# Side-chain changes in a minibinder against an EfeO-type cupredoxin-like protein

The target is an EfeO-type cupredoxin-like domain-containing protein from Alteromonadales.

Target sequence: MLIITHKTKAATQEFRLTLKNHIFTPSEIIIPANTKVKLLIINQDNTIEEFDSFDLNREKVLFPKKIGRVFIGPLLPGRYEYFGEYFPHTARGIVIVEAKHVD

Starting minibinder sequence: EEIEYSDREIAIFILHMRVERYRKRSLSEYIRWVDREARSPRGSEDDVEWWAEELQEILDFLGVSSPEELQELHEQYADRYEEFKENRRRQRRQ

Modelled complex:
């Protein structure tokens, strides 16, 4: 009997941010180092915002009531700040990149 | 915040910011550049996909149907865009 190896490739790991009342929630997300991940940013406000980050070198316009998709990484371990371009004093947060443990 | 901008104005300002960020001479040059990159072997790169997606989302939001209309909107808002930038610099200094 032939043993067929089940080829399961993990989908790109997803992390979610919600923008509501000009606040990103959660304010910190933790992702693994050296790994490309997909960030889903759900704009629940009735206004445009822009996810912006100098540290991540990423920008994504977030239209009202729409979902923005941003790929980030692979990245070295560290803290990577982001903010909302139009409400930067409230809409902000941090991507924390952690080293993977190896045997 | 003493000055508020509509979402339509902000979408147009974003186009202005992209032209500046990527050092293009015009909105038309920016659009052609994004289209060329998207059609090139780089078209599957994340950055190129972002530029193309964002541009299309902005155009859909604005409801622009012709290059002439888009160019007119871009030019029409140039002075307001400079004011927007100046107002944001003042706010950031507080």
């Amino acid at each position: 009997m032939l043993i067929i190896t089940h080829k399961t490739k993990a989908a790109t790991q997803e992390f979610r941010l919600t923008l509501k009342n000009h606040i990103f929630t959660p304010s910190e997300i933790i992702i693994p180092a050296n790994t490309k991940v997909k960030l889903l940013i759900i704009n629940q406000d009735n206004t445009i915002e822009e996810f912006d980050s100098f540290d991540l070198n990423r920008e994504k316009v977030l239209f009202p009531k729409k979902i923005g998709r941003v790929f980030i990484g692979p990245l070295l371990p560290g803290r990577y700040e982001y903010f909302g371009e139009y409400f930067p004093h409230t809409a902000r947060g941090i991507v924390i990149v952690e080293a993977k443990h190896v045997d | 915040e003493e000055i508020e901008y509509s979402d339509r104005e902000i979408a147009i300002f974003i186009l202005h910011m992209r032209v500046e960020r990527y050092r293009k001479r015009s909105l038309s040059e920016y659009i052609r550049w994004v289209d060329r990159e998207a059609r090139s072997p780089r078209g599957s790169e994340d950055d190129v996909e972002w530029w193309a997606e964002e541009l299309q989302e902005i155009l859909d939001f604005l409801g622009v149907s012709s290059p002439e209309e888009l160019q007119e909107l871009h030019e029409q808002y140039a002075d307001r865009y400079e004011e927007f930038k100046e107002n944001r610099r003042r706010q950031r200094r507080q």

All structures and binding effects described here are predicted by computer, and none is measured.

Round 1. Q: Ile10, in the binder's first helix, rests against the target's Ile48 and Tyr86. What does changing Ile10 to Leu do? A: The modelled interface improves greatly, and this design becomes the baseline. Leu10 keeps both contacts and adds a backbone hydrogen bond to Tyr86, while binder residues Ile14, Met17 and Arg18 gain packing. Leucine branches farther from the backbone than isoleucine, which may help the helix settle against this hydrophobic patch.

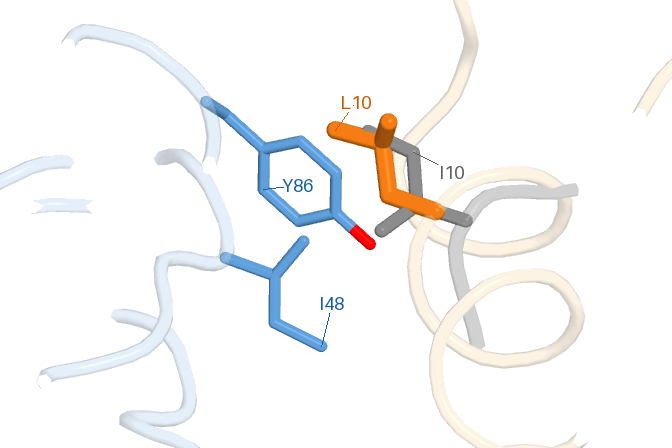
Ile10 to Leu beside target Ile48 and Tyr86, with the old side chain in gray, the new one in orange and target residues in blue. In every panel, a dashed line is a polar contact in that particular model; some don't hold up in repeat predictions, and the text doesn't count them.

Round 2. Q: Farther along helix 1, Arg21 hydrogen-bonds to target Asn57 and lies against target Glu59, forming a salt bridge. How does Arg21 to Thr fare? A: The modelled interface deteriorates sharply, so Arg21 stays. The binder can no longer be placed reliably on the target, leaving no contacts to interpret. A short, neutral threonine probably cannot replace arginine's reach toward the acidic Glu59.

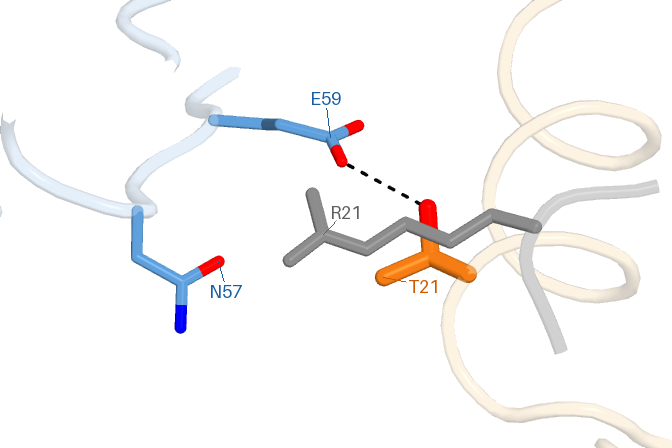
Arg21 to Thr, shown with target Asn57 and Glu59.

Round 3. Q: In binder helix 3, Glu57 forms a salt bridge with target Lys60 and touches target Phe63. What follows from Glu57 to Ile? A: The modelled interface deteriorates, and the change is dropped. Ile57 still meets Phe63, but the salt bridge goes, as does a hydrogen bond from binder Arg88 to the backbone of target Glu85. One possible cause is isoleucine's branch at the beta carbon, next to the backbone, which helices accommodate less readily.

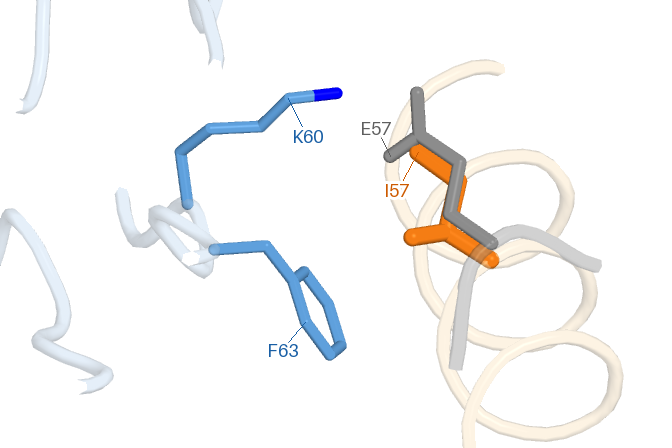
Glu57 to Ile, shown with target Lys60 and Phe63.

Round 4. Q: What about Glu57 to Ala, at the same spot beside target Lys60 and Phe63? A: The modelled interface holds about level, and the baseline keeps Glu57. Ala57 touches Phe63, binder Tyr22 gains a hydrogen bond to target Glu59, and binder Trp50 meets Lys60. The salt bridge therefore looks dispensable, at least when the replacement is small and comfortable in a helix.

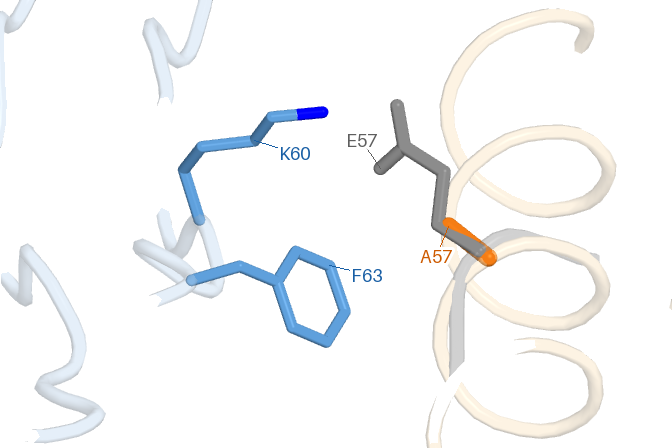
Glu57 to Ala, shown with target Lys60 and Phe63.

Round 5. Q: Asp7, early in binder helix 1, sits against target Thr47 and Ile48 and hydrogen-bonds to the Ile48 backbone. What is the effect of Asp7 to Asn? A: The modelled interface improves by a wide margin, and Asn7 joins Leu10 in the baseline. It keeps those contacts and adds a hydrogen bond to the backbone of target Asn46. Among other shifts, binder Ile14 and Phe61 gain packing against target Glu50 and Ile48, respectively. Asparagine's amide can donate hydrogen bonds as well as accept them, which likely suits this exposed backbone better than a carboxylate does.

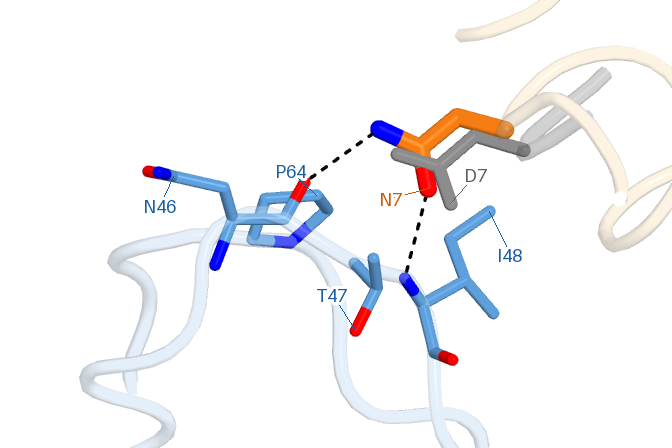
Asp7 to Asn, with target Asn46, Thr47, Ile48 and Pro64.

Round 6. Q: Binder Asn7 now bonds to the backbone at target Asn46 and Ile48. What happens with Asn7 to Gln, one carbon longer? A: The modelled interface deteriorates, so Asn7 remains. Gln7 retains the Thr47 contact and the Ile48 hydrogen bond on the target, but loses the Asn46 bond and the packing against Ile48. The extra length seems to carry the amide out of register.

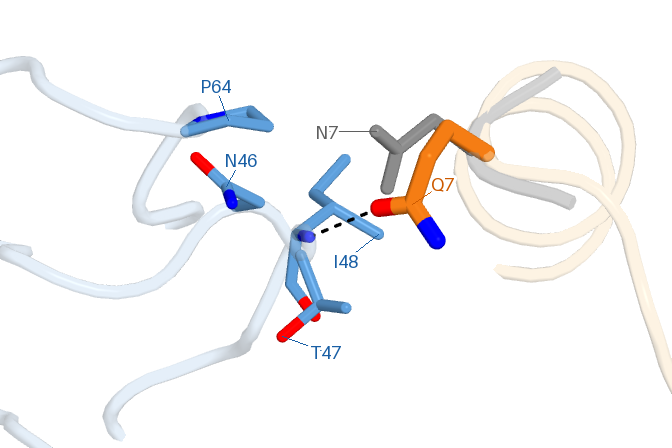
Asn7 to Gln, with target Asn46, Thr47, Ile48 and Pro64.

Round 7. Q: Binder Arg21 still engages target Asn57 and Glu59. Where does Arg21 to Pro lead? A: It brings a large deterioration in the modelled interface and is not kept. Pro21 makes no lasting contact with the target, and binder Leu10, Ile14 and Met17 lose interactions too. As with threonine, the long positive side chain is missing, and proline may also distort the helix.

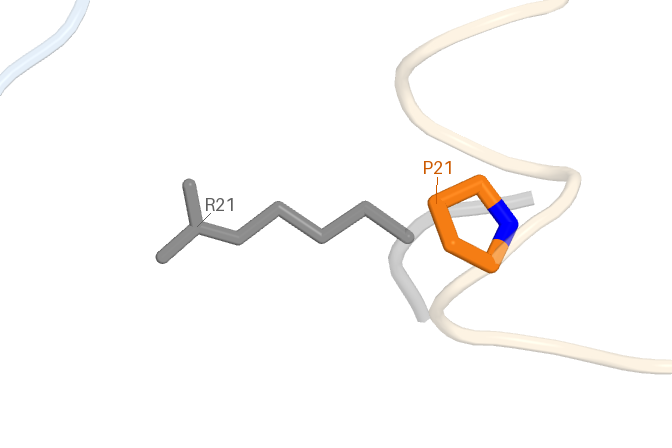
Arg21 to Pro, with the old binder laid onto the new pose.

Round 8. Q: Met17, in binder helix 1, lies against target Glu85 and Tyr86. How does the design respond to Met17 to Trp? A: The modelled interface deteriorates severely, and Met17 stays. Trp17 leaves both partners and only grazes target Glu59, while binder Arg21 loses its hydrogen bond to target Asn57. The rigid indole is probably too bulky for a space that flexible methionine can adapt to.

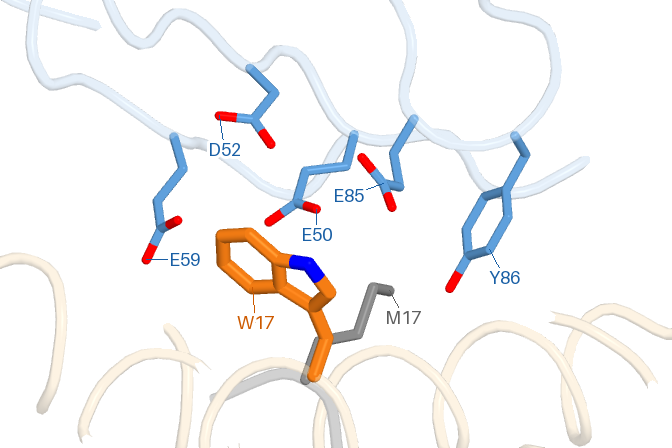
Met17 to Trp, with target Glu50, Asp52, Glu59, Glu85 and Tyr86.

Round 9. Q: Next door, binder Arg18 forms salt bridges with target Glu50 and Glu59. What comes of Arg18 to Asn? A: The modelled interface deteriorates greatly, leaving the baseline as it is. Asn18 finds no stable partner, the binder shifts on the target, and binder Ile14 loses contact with target Glu50 and Tyr86. Asparagine is likely too short to engage the two glutamates.

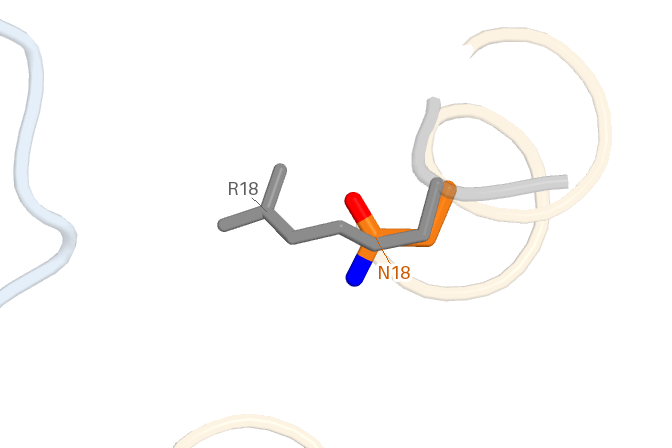
Arg18 to Asn, with the old binder superimposed on the new pose.

Round 10. Q: Back in helix 3, binder Glu57 pairs with target Lys60 and touches target Phe63. What does Glu57 to Val do? A: A steep deterioration of the modelled interface follows, so Glu57 is retained. Val57 keeps only the Phe63 contact, and binder Ile14 parts from target Glu50. Alanine gives up the same salt bridge at no clear cost, so the beta branching shared by valine and isoleucine is the likelier problem.

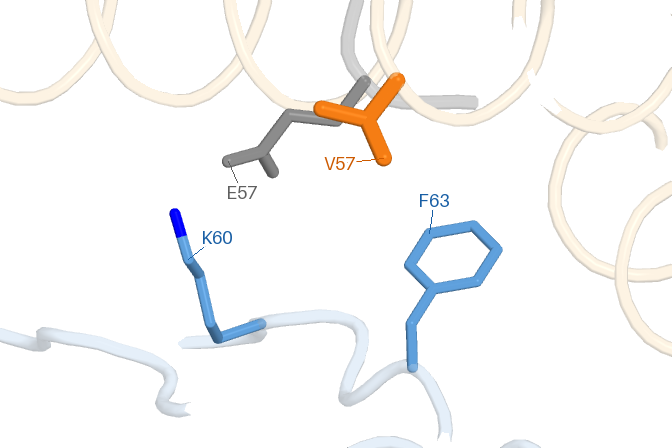
Glu57 to Val, shown with target Lys60 and Phe63.

Round 11. Q: Binder Leu10 contacts target Ile48 and Tyr86, with a backbone hydrogen bond to the latter. How does Leu10 to Phe compare? A: The modelled interface is essentially unchanged, and Leu10 stays. Phe10 makes the same contacts, while gains along binder helix 3 accompany losses at binder Asn7 and Ile14. The site appears to accept either hydrophobic side chain, and neither is beta-branched like the original isoleucine.

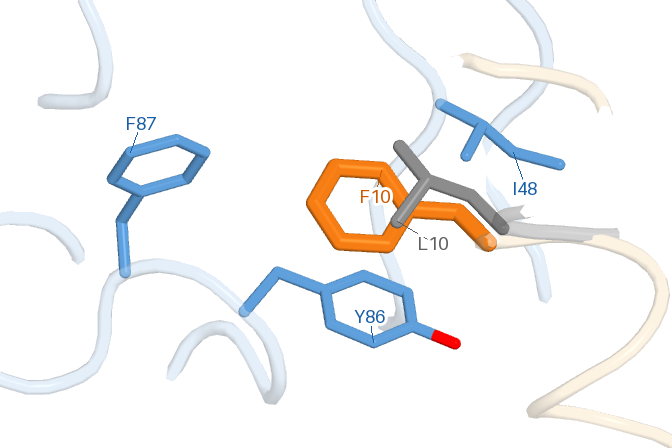
Leu10 to Phe, with target Ile48, Tyr86 and Phe87.

Round 12. Q: Phe13, in binder helix 1, leans on target Tyr86. What is the result of Phe13 to Gly? A: The modelled interface deteriorates, and the change is set aside. Gly13 only brushes Tyr86. Losing the ring's packing is a plausible cause, and glycine's flexibility may loosen the helix as well.

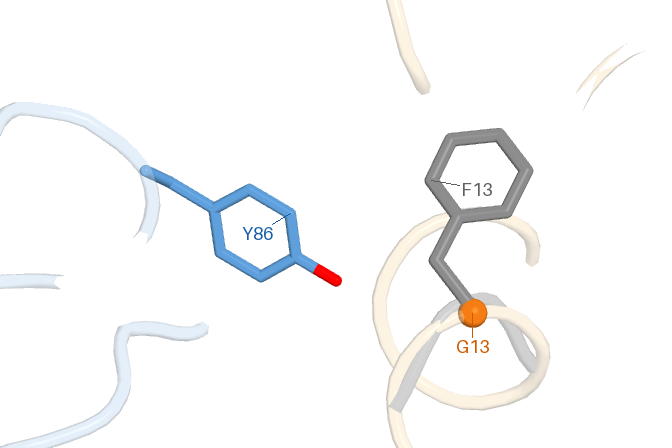
Phe13 to Gly, shown with target Tyr86.

Round 13. Q: Arg92, in binder helix 4, makes only glancing contact with target His89 in the baseline. What happens with Arg92 to Lys? A: The modelled interface deteriorates, so Arg92 remains. Lys92 forms a salt bridge with target Glu85, but binder Met17 loses its contact there, and binder Ile14 comes away from target Glu50 and Tyr86. The new charge pair may come at the expense of more useful packing along helix 1.

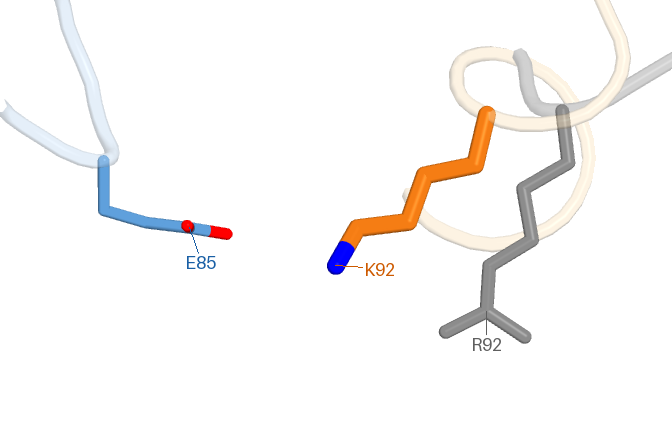
Arg92 to Lys and target Glu85, with the old binder laid onto the new pose.

Round 14. Q: One turn earlier, binder Arg88 forms a salt bridge with target Glu85. How does Arg88 to Leu turn out? A: Here the modelled interface deteriorates, and Arg88 is kept. Leu88 rests against target Tyr86, and binder Arg92 takes over the pairing with Glu85. Binder Leu10, Ile14 and Arg21 each lose an interaction, however, suggesting that the gains elsewhere do not offset a disturbed helix 1.

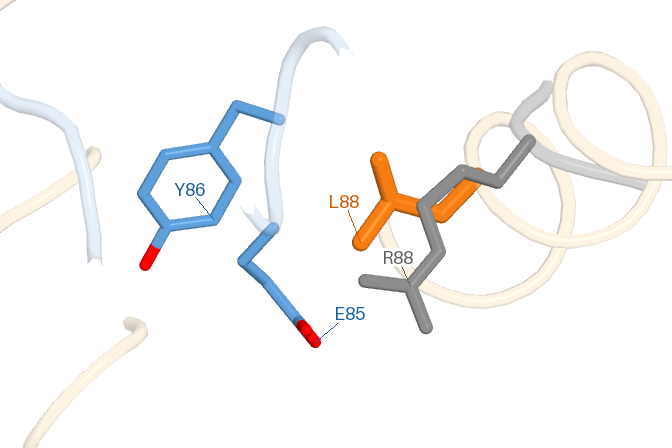
Arg88 to Leu, shown with target Glu85 and Tyr86.

Round 15. Q: Ala11, in binder helix 1, only just reaches target Ile48. What does Ala11 to Leu bring? A: The modelled interface improves, and Leu11 enters the baseline. It nestles against target Ile48, Val61 and Phe63, probably filling hydrophobic space that alanine leaves open. Other contacts also rearrange, with binder Arg21 trading its hydrogen bond to target Asn57 for a salt bridge with target Asp52.

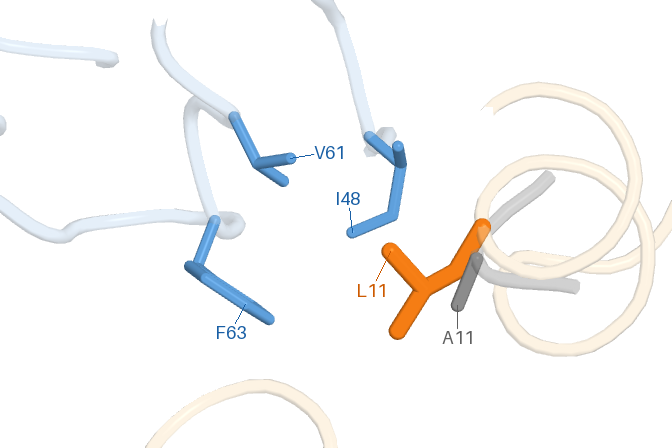
Ala11 to Leu, with target Ile48, Val61 and Phe63.

Round 16. Q: Binder Arg18 still pairs with target Glu50 and Glu59. What is the effect of Arg18 to His? A: The modelled interface stays about the same, and the baseline keeps Arg18. His18 hydrogen-bonds to both glutamates, and binder Arg21 and Glu54 gain salt bridges with target Glu85 and Lys60, respectively. Set beside the asparagine result, though on a different baseline, this suggests that engaging both glutamates matters more than carrying a full positive charge.

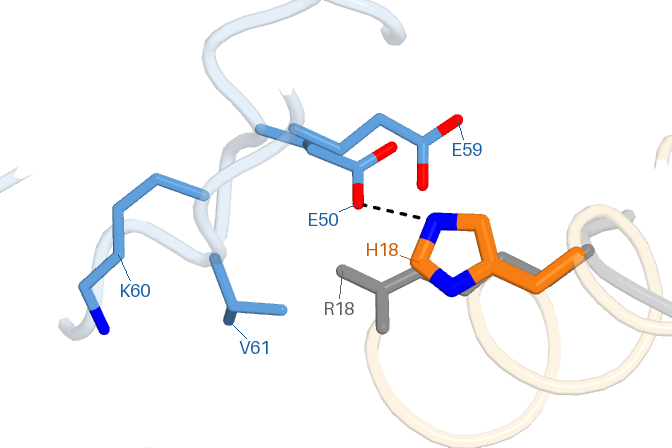
Arg18 to His, with target Glu50, Glu59, Lys60 and Val61.

The best design overall combines Asp7 to Asn, Ile10 to Leu and Ala11 to Leu. Its modelled interface is greatly improved over the start and is predicted with confidence.

Final sequence: EEIEYSNRELLIFILHMRVERYRKRSLSEYIRWVDREARSPRGSEDDVEWWAEELQEILDFLGVSSPEELQELHEQYADRYEEFKENRRRQRRQ

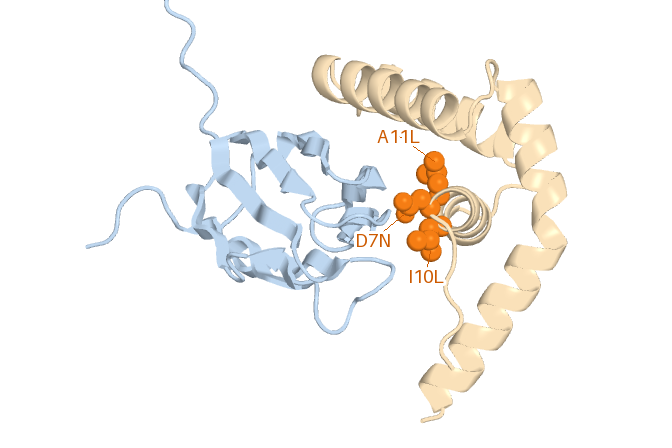
The final complex, with the target in pale blue, the binder in pale orange and the side chains that differ from the start as orange spheres.

The predictions favor a binder whose first helix matches three kinds of surface on this target. Against the exposed target backbone at Asn46 and Ile48, binder position 7 does best with asparagine, a short, neutral amide. Against the target's hydrophobic Ile48, Val61, Phe63 and Tyr86, the favored binder residues are leucine or phenylalanine at 10 and leucine at 11, supported by Phe13, Ile14 and a flexible Met17. The target's acidic Glu50, Asp52 and Glu59 call for side chains with reach that donate hydrogen bonds: arginine at binder position 21, and arginine or histidine at 18.

Helices 3 and 4 add support. Binder Glu57 and Phe61 cover target Phe63, with alanine serving about as well at 57, while arginine is preferred over leucine at 88 and over lysine at 92. The predictions argue against beta-branched residues at binder positions 10 and 57, glycine at 13, tryptophan at 17, and short side chains at 18 or 21, including proline at 21. They also caution against gaining contacts at the edge of the interface when helix 1 loses its own in exchange.